# Variants of a minibinder against a DUF402 domain-containing protein

The target was a DUF402 domain-containing protein from Streptosporangiaceae.

Target sequence: MTEVRIVYRKYGGALHWNHPGHLLGEDQHGIWVKVPGGTIARKGEGPPVTLKATTIMLFPRDAWWTASFNCPPNKSEVYVDVTTVPEWRDGEVTMLDLDLDVIRMRDGRLILDDEDEFAEHQLLLNYPPSLITQAENTARWLLNAVGQRKEPFGEAHLQWLTKNP

Starting binder sequence: SEQKRQLEALMAKRERKIAQFPGSIQAEADAADYLRLFDMRNRLESGAASPAEARRFIDHMRAFQ

Computed backbone of the complex, before any changes:
Amino acid sequence: MTEVRIVYRKYGGALHWNHPGHLLGEDQHGIWVKVPGGTIARKGEGPPVTLKATTIMLFPRDAWWTASFNCPPNKSEVYVDVTTVPEWRDGEVTMLDLDLDVIRMRDGRLILDDEDEFAEHQLLLNYPPSLITQAENTARWLLNAVGQRKEPFGEAHLQWLTKNP
Amino acid sequence: SEQKRQLEALMAKRERKIAQFPGSIQAEADAADYLRLFDMRNRLESGAASPAEARRFIDHMRAFQ
């Protein structure tokens, strides 16, 4: 299995969440990566955090988000970060985190998270207006798509959960 | 104080996030951040940290954590 690095950054370049993963393949939705339970992640250069359940991640080619499809016991089923379009270079995928998250809980609740952080970071990190508009449009689209289980947020990930390299 | 109020708001946010996403990687990171915020508030209250020092810490936590 090919190891890749997943690297989120804040606007301005500061290192955010980062961890390894294993490349699974690609389809019409983008590039799929497995992040096994036990994977060590860090926020910036902070202390190590251990992922308790396996996650299948999707990195689209032309969309302003990244998706995590979480296995139990994680209570969030689908966790979507609003980001700049993921970019691949030398075995690393990198994107800027834009604060807003759209989450579908396993019990069915749909959550738009971190709106206050998004508003604050616009000022603290000096987000340009076009970035703000794009992030808002993406979050709005995601609320509908994730909430209604439109692909790829329905069943597209299931084939990758059962795939053994 | 203003810095105390801001630290308590950041702490409350972490508590809410931990409760909302239990068992997640984010919850573990939020718990670690909570302890850092708690420590700074105690240091501010005791005089071991200045208001200016607390302000710089708060700005960092807001922007990058």

All structures and binding outcomes were predicted computationally, and none was measured.

## 1. Ala63 to Arg

Ala63, in helix 3 of the starting binder, grazed target Lys10, His121, Leu124 and Leu125. With Arg introduced here, predicted affinity rose, and the mutant became the template. Arg63 hydrogen-bonded through its backbone to target His121, bonded to the Leu124 backbone and lay against both leucines. Its long, polar-tipped side chain probably helped anchor the helix end.

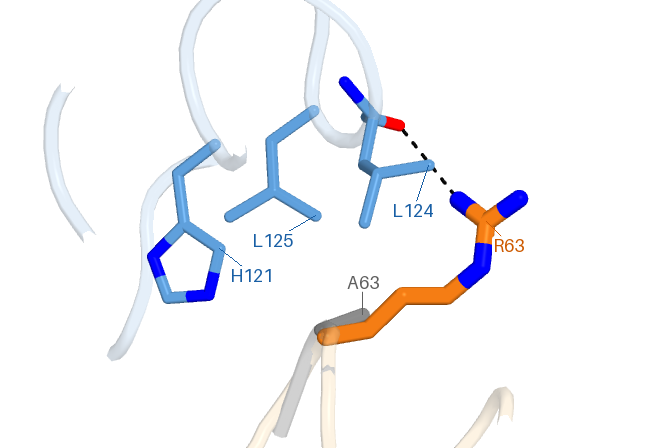
Binder Ala63 (gray) to Arg (orange), with target His121, Leu124 and Leu125 (blue). Only one of the repeated predictions is pictured each time, with dashes for its possible hydrogen bonds; a bond that most other predictions lack is treated as absent in the text.

## 2. Arg62 to Asn

The backbone of binder Arg62, in helix 3, hydrogen-bonded to target His121. Compared with the template, the Asn mutant lost predicted affinity and was set aside. Asn62 could not be placed reliably, though a short, neutral residue may poorly complement nearby target Glu120.

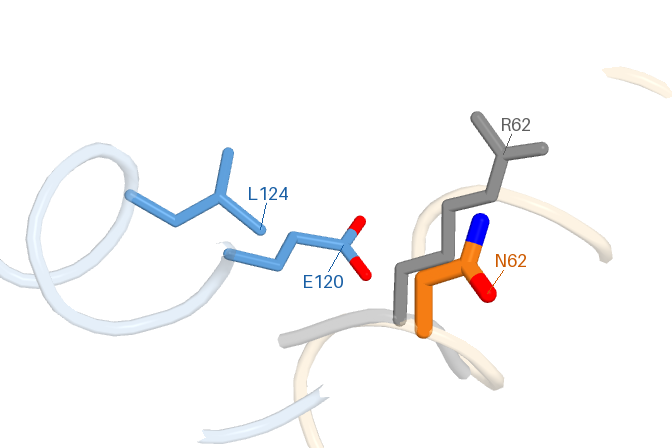
Binder Arg62 to Asn, with target Glu120 and Leu124.

## 3. Gln65 to Arg

The binder's terminal Gln65 hydrogen-bonded through its backbone to target Lys43. Changing it to Arg was predicted to make little difference, and Gln stayed. Arg65 formed a salt bridge with target Glu117 instead, perhaps an even trade.

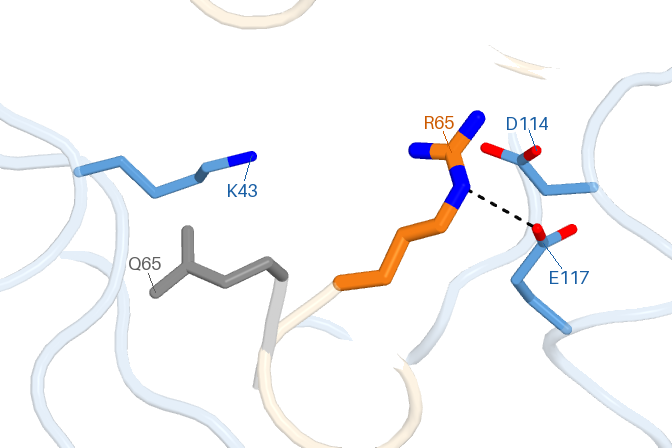
Binder Gln65 to Arg, with target Lys43, Asp114 and Glu117.

## 4. Glu28 to Lys

Glu28, in binder helix 2, rested against target Val49 and formed a salt bridge with Lys52. With Lys introduced, computed affinity fell, and the template was kept. The new residue's position was uncertain, but repulsion from target Lys52 was a plausible cause.

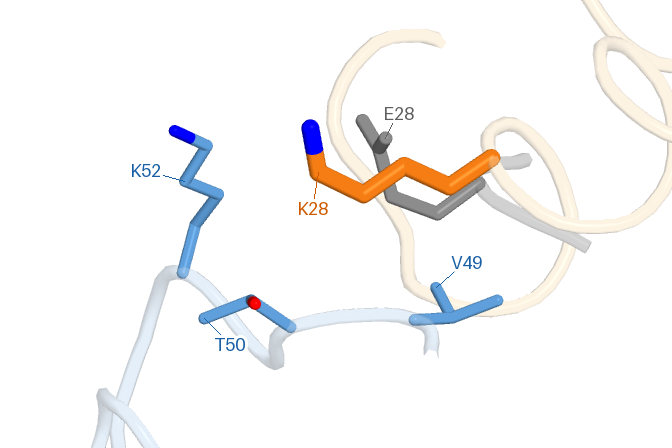
Binder Glu28 to Lys, with target Val49, Thr50 and Lys52.

## 5. Arg63 to Trp

Binder Arg63 hydrogen-bonded to target His121 and Leu124 and lay against Leu124 and Leu125. Relative to the template, the Trp mutant showed lower predicted affinity and was dropped. Trp63 kept the His121 and Leu125 contacts but lost Leu124, suggesting that a rigid ring could not reproduce arginine's flexible reach.

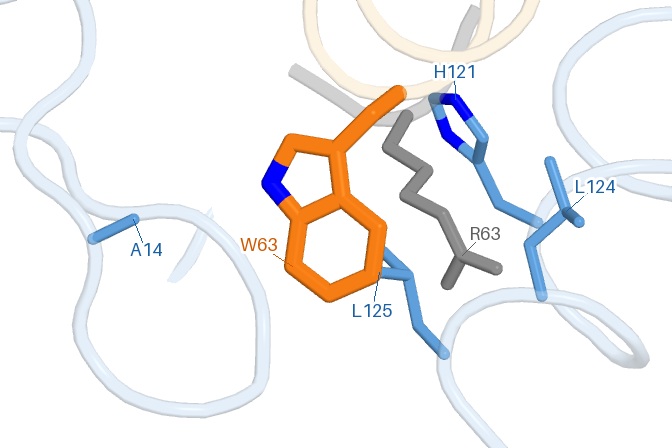
Binder Arg63 to Trp, with target Ala14, His121, Leu124 and Leu125.

## 6. Arg63 to Thr

Binder Arg63, which engaged target His121, Leu124 and Leu125, was next changed to Thr. The predicted effect was about neutral, and Arg was retained. Thr63 only skimmed the target, but hydrogen bonds appeared from the binder's Phe64 backbone to target Lys43 and from binder Gln65 to target Glu120, possibly compensating.

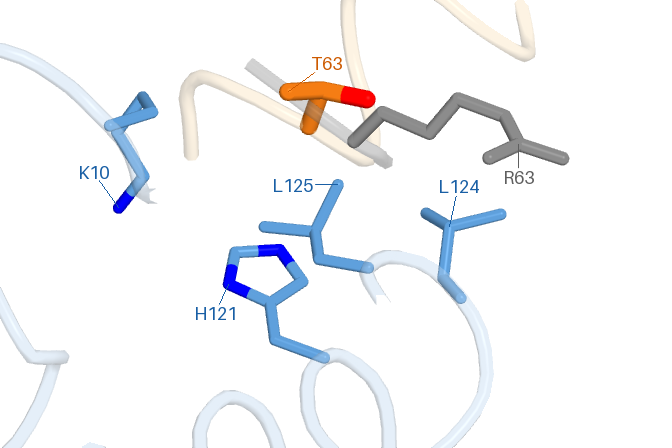
Binder Arg63 to Thr, with target Lys10, His121, Leu124 and Leu125.

## 7. Phe64 to Asn

Phe64, in binder helix 3, sat against target Lys10 and Ala14. With Asn in its place, predicted affinity rose, and the change joined the template. Asn64 made little contact, but binder Gln65 gained hydrogen bonds to target Lys10 and Glu120. Removing the ring may have let the terminus settle, outweighing packing lost elsewhere against target Ala41, Lys52 and Lys75.

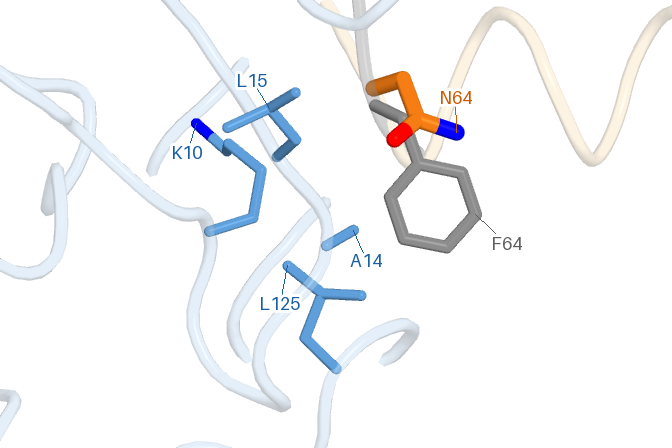
Binder Phe64 to Asn, with target Lys10, Ala14, Leu15 and Leu125.

## 8. Lys17 to Tyr

Lys17, in binder helix 1, formed salt bridges with target Asp113 and Asp114. Against the template, the Tyr mutant showed a large loss of predicted affinity and was discarded. Tyr17 hydrogen-bonded to target Tyr79, apparently a poor substitute for charge pairing at this acidic patch.

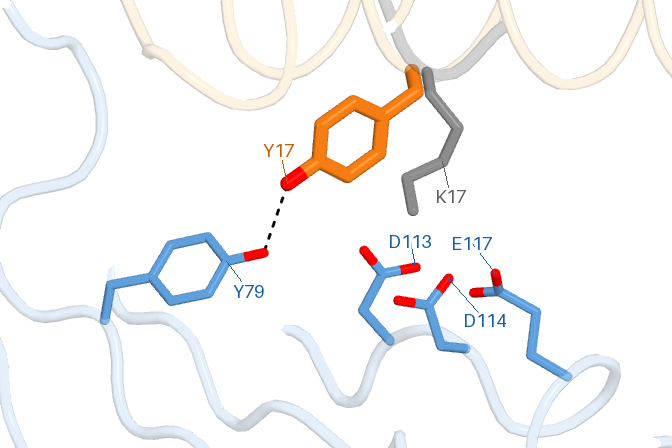
Binder Lys17 to Tyr, with target Tyr79, Asp113 and Asp114.

## 9. Phe21 to His

Phe21, in the loop after binder helix 1, nestled against target Ile103, Met105 and Ile111. Changing it to His was a predicted setback, so Phe remained. His21 retained only Ile103, and its smaller, more polar ring probably covered this hydrophobic patch less well.

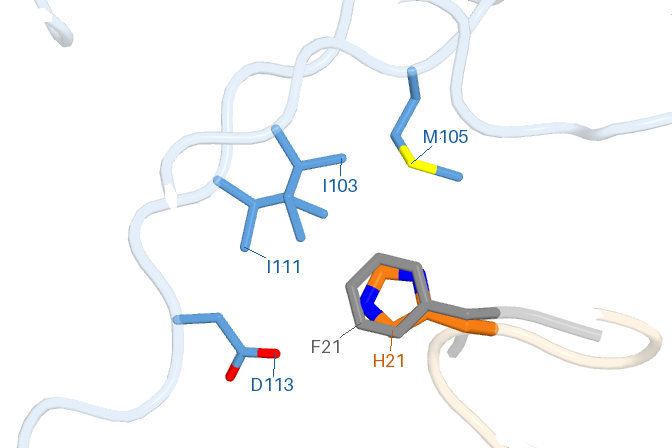
Binder Phe21 to His, with target Ile103, Met105 and Ile111.

## 10. Arg63 to Glu

Binder Arg63 touched target Leu124 and Leu125 and hydrogen-bonded to the Leu124 backbone. With Glu introduced, modelled affinity fell, and the template stood. Glu63 kept only the packing against Leu124. A carboxylate cannot donate a hydrogen bond to a backbone carbonyl, which may explain part of the loss.

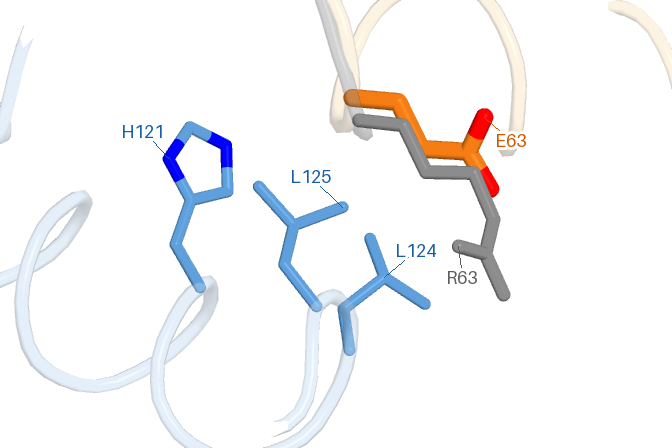
Binder Arg63 to Glu, with target His121, Leu124 and Leu125.

## 11. Pro22 to Trp and Arg63 to Tyr

Binder loop residue Pro22, which had no persistent target contact, became Trp, while Arg63, beside target Leu124 and Leu125, became Tyr. Compared with the template, the mutant lost predicted affinity and was not kept. Trp22 met target Lys52, Pro73 and Lys75, forming a backbone-to-backbone hydrogen bond with the last, while Tyr63 held only Leu125. Losing Leu124 may have outweighed the gains, but the changes were not tested separately.

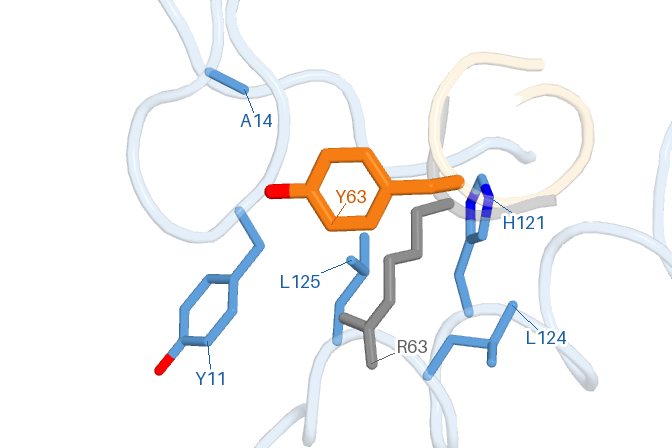
Binder Arg63 to Tyr, with target His121, Leu124 and Leu125.

## 12. Glu28 to Tyr

Binder Glu28 touched target Val49 and paired with Lys52. Changing it to Tyr was predicted to be a major setback, and Glu stayed. Tyr28 lay against both residues without the salt bridge, and binder Arg62 lost contact with target Leu124. Aromatic bulk may have compounded the loss of charge.

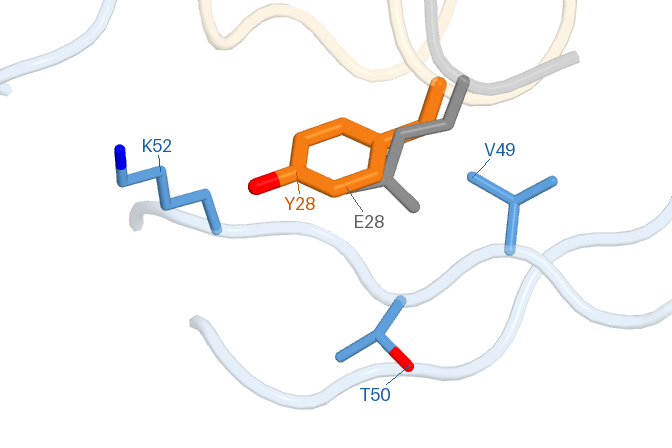
Binder Glu28 to Tyr, with target Val49, Thr50 and Lys52.

## 13. Glu28 to Arg

Binder Glu28, still against target Val49 and Lys52, was changed to Arg. Predicted affinity fell, and the template was unchanged. Arg28 hydrogen-bonded to the target's Thr50 backbone but left Val49 and brought positive charge near Lys52. As with the Lys mutant, repulsion was a likely factor.

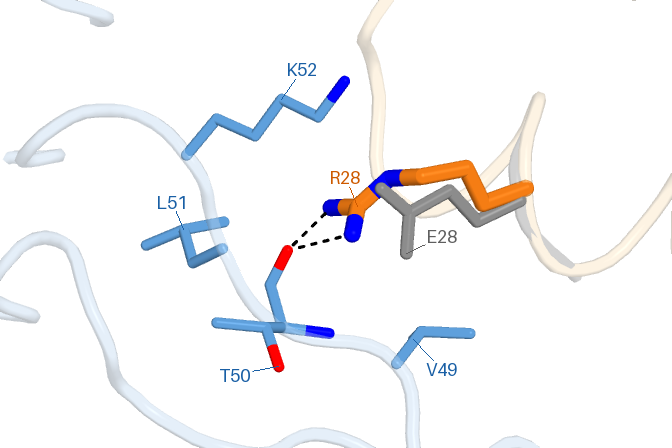
Binder Glu28 to Arg, with target Val49, Thr50, Leu51 and Lys52.

## 14. Glu28 to Gln and Ala32 to Asn

In binder helix 2, Glu28, which contacted target Val49 and Lys52, became Gln, and Ala32, which brushed target Pro47, became Asn. The mutant showed a large gain in predicted affinity over the template, and both changes were carried forward. Gln28 gave up the salt bridge, kept Val49 and hydrogen-bonded to the target's Thr50 backbone, while Asn32 only grazed Pro47 and Val49. A neutral amide may secure Thr50 without repelling Lys52, although neither change could be credited alone.

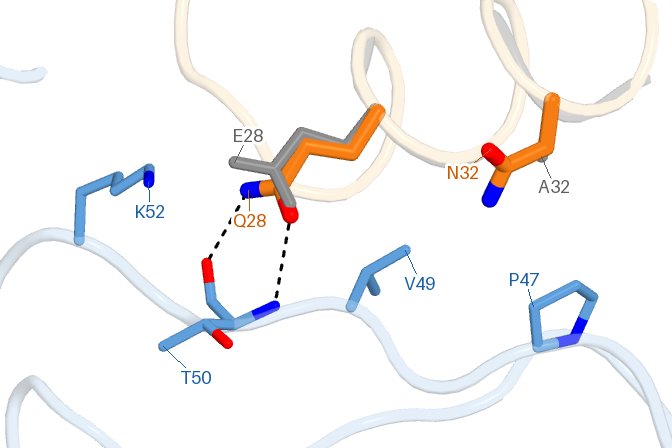
Binder Glu28 to Gln and Ala32 to Asn, with target Pro47, Val49, Thr50 and Lys52.

## 15. Lys17 to Arg and Arg63 to Trp

Binder Lys17, paired with target Asp113 and Asp114, became Arg, and Arg63, against target Leu124 and Leu125, became Trp. The combination was a large predicted setback and was rejected. Arg17 bridged to target Asp114 and Glu117 but approached the like-charged Lys43, while Trp63 touched Leu124 without a hydrogen bond. Both may have contributed, Trp63 having already been unfavorable alone in an earlier template.

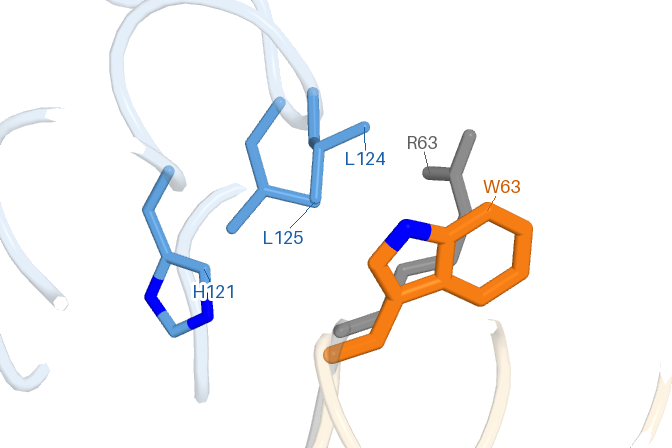
Binder Arg63 to Trp, with target His121, Leu124 and Leu125.

## 16. Phe21 to Trp and Arg63 to Asn

Binder Phe21 covered target Ile103 and Met105, and binder Arg63 engaged target Leu124 and Leu125. With Trp and Asn introduced, respectively, computed affinity fell, and neither was kept. Trp21 added contact with target Ile111, whereas Asn63 retained only Leu125. Either the lost Leu124 hydrogen bond or the larger ring could have been responsible.

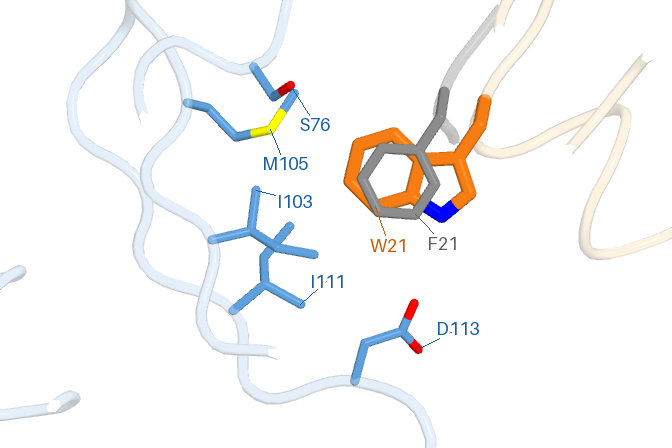
Binder Phe21 to Trp, with target Ile103, Met105 and Ile111.

## 17. Gly23 to Asp and Arg62 to Trp

Binder loop residue Gly23, in faint contact with target Lys52, became Asp, and Arg62, salt-bridged to target Glu120 and backbone-bonded to His121, became Trp. Relative to the template, the mutant showed a large loss of predicted affinity and was discarded. Asp23 touched target Asn74, while Trp62 kept the His121 bond and lay against Glu120 and Leu124. The missing salt bridge, reduced loop flexibility or both may have been the cause.

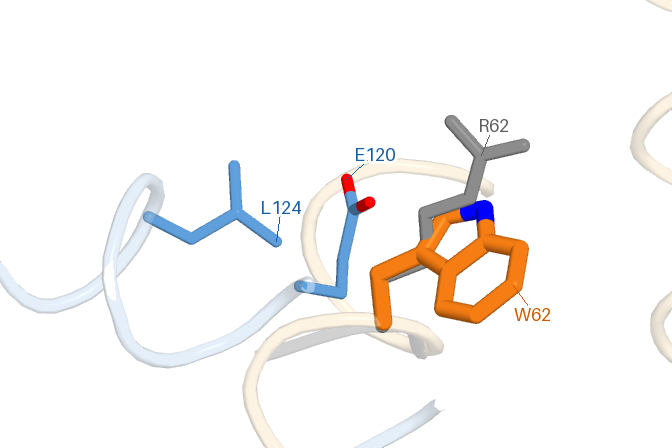
Binder Arg62 to Trp, with target Glu120 and Leu124.

## Best design and what the predictions favor

Mutant 14 was the best overall and was predicted to bind far better than the starting binder. It carried Glu28 to Gln, Ala32 to Asn, Ala63 to Arg and Phe64 to Asn.

Final binder sequence: SEQKRQLEALMAKRERKIAQFPGSIQAQADANDYLRLFDMRNRLESGAASPAEARRFIDHMRRNQ

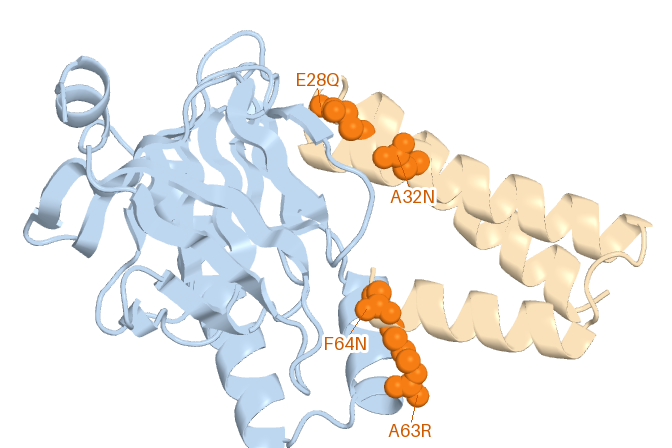
The final complex, with the target pale blue, the binder pale orange and the changed side chains as orange spheres.

The predictions favor positive binder residues facing the target's acidic stretch: Lys17 at Asp113 and Asp114, and Arg62 at Glu120. They favor Phe at binder position 21, over target Ile103 and Met105, and Arg at 63, beside target Leu124 and Leu125, although Thr did about as well there. Small, polar Asn is preferred to Phe at 64, and Gln28, tested only with Asn32, suits target Val49 and the Thr50 backbone. Other contacts persisted but were never varied: binder Lys13 with target Asp116 and Glu117, binder Ile25 and Ala29 with target Trp17, and binder Asp33 with target Lys43. In the binder, the predictions argue against removing the positive charge at 17 or 62, a small polar ring at 21, positive or bulky aromatic residues at 28, and Trp or Glu at 63.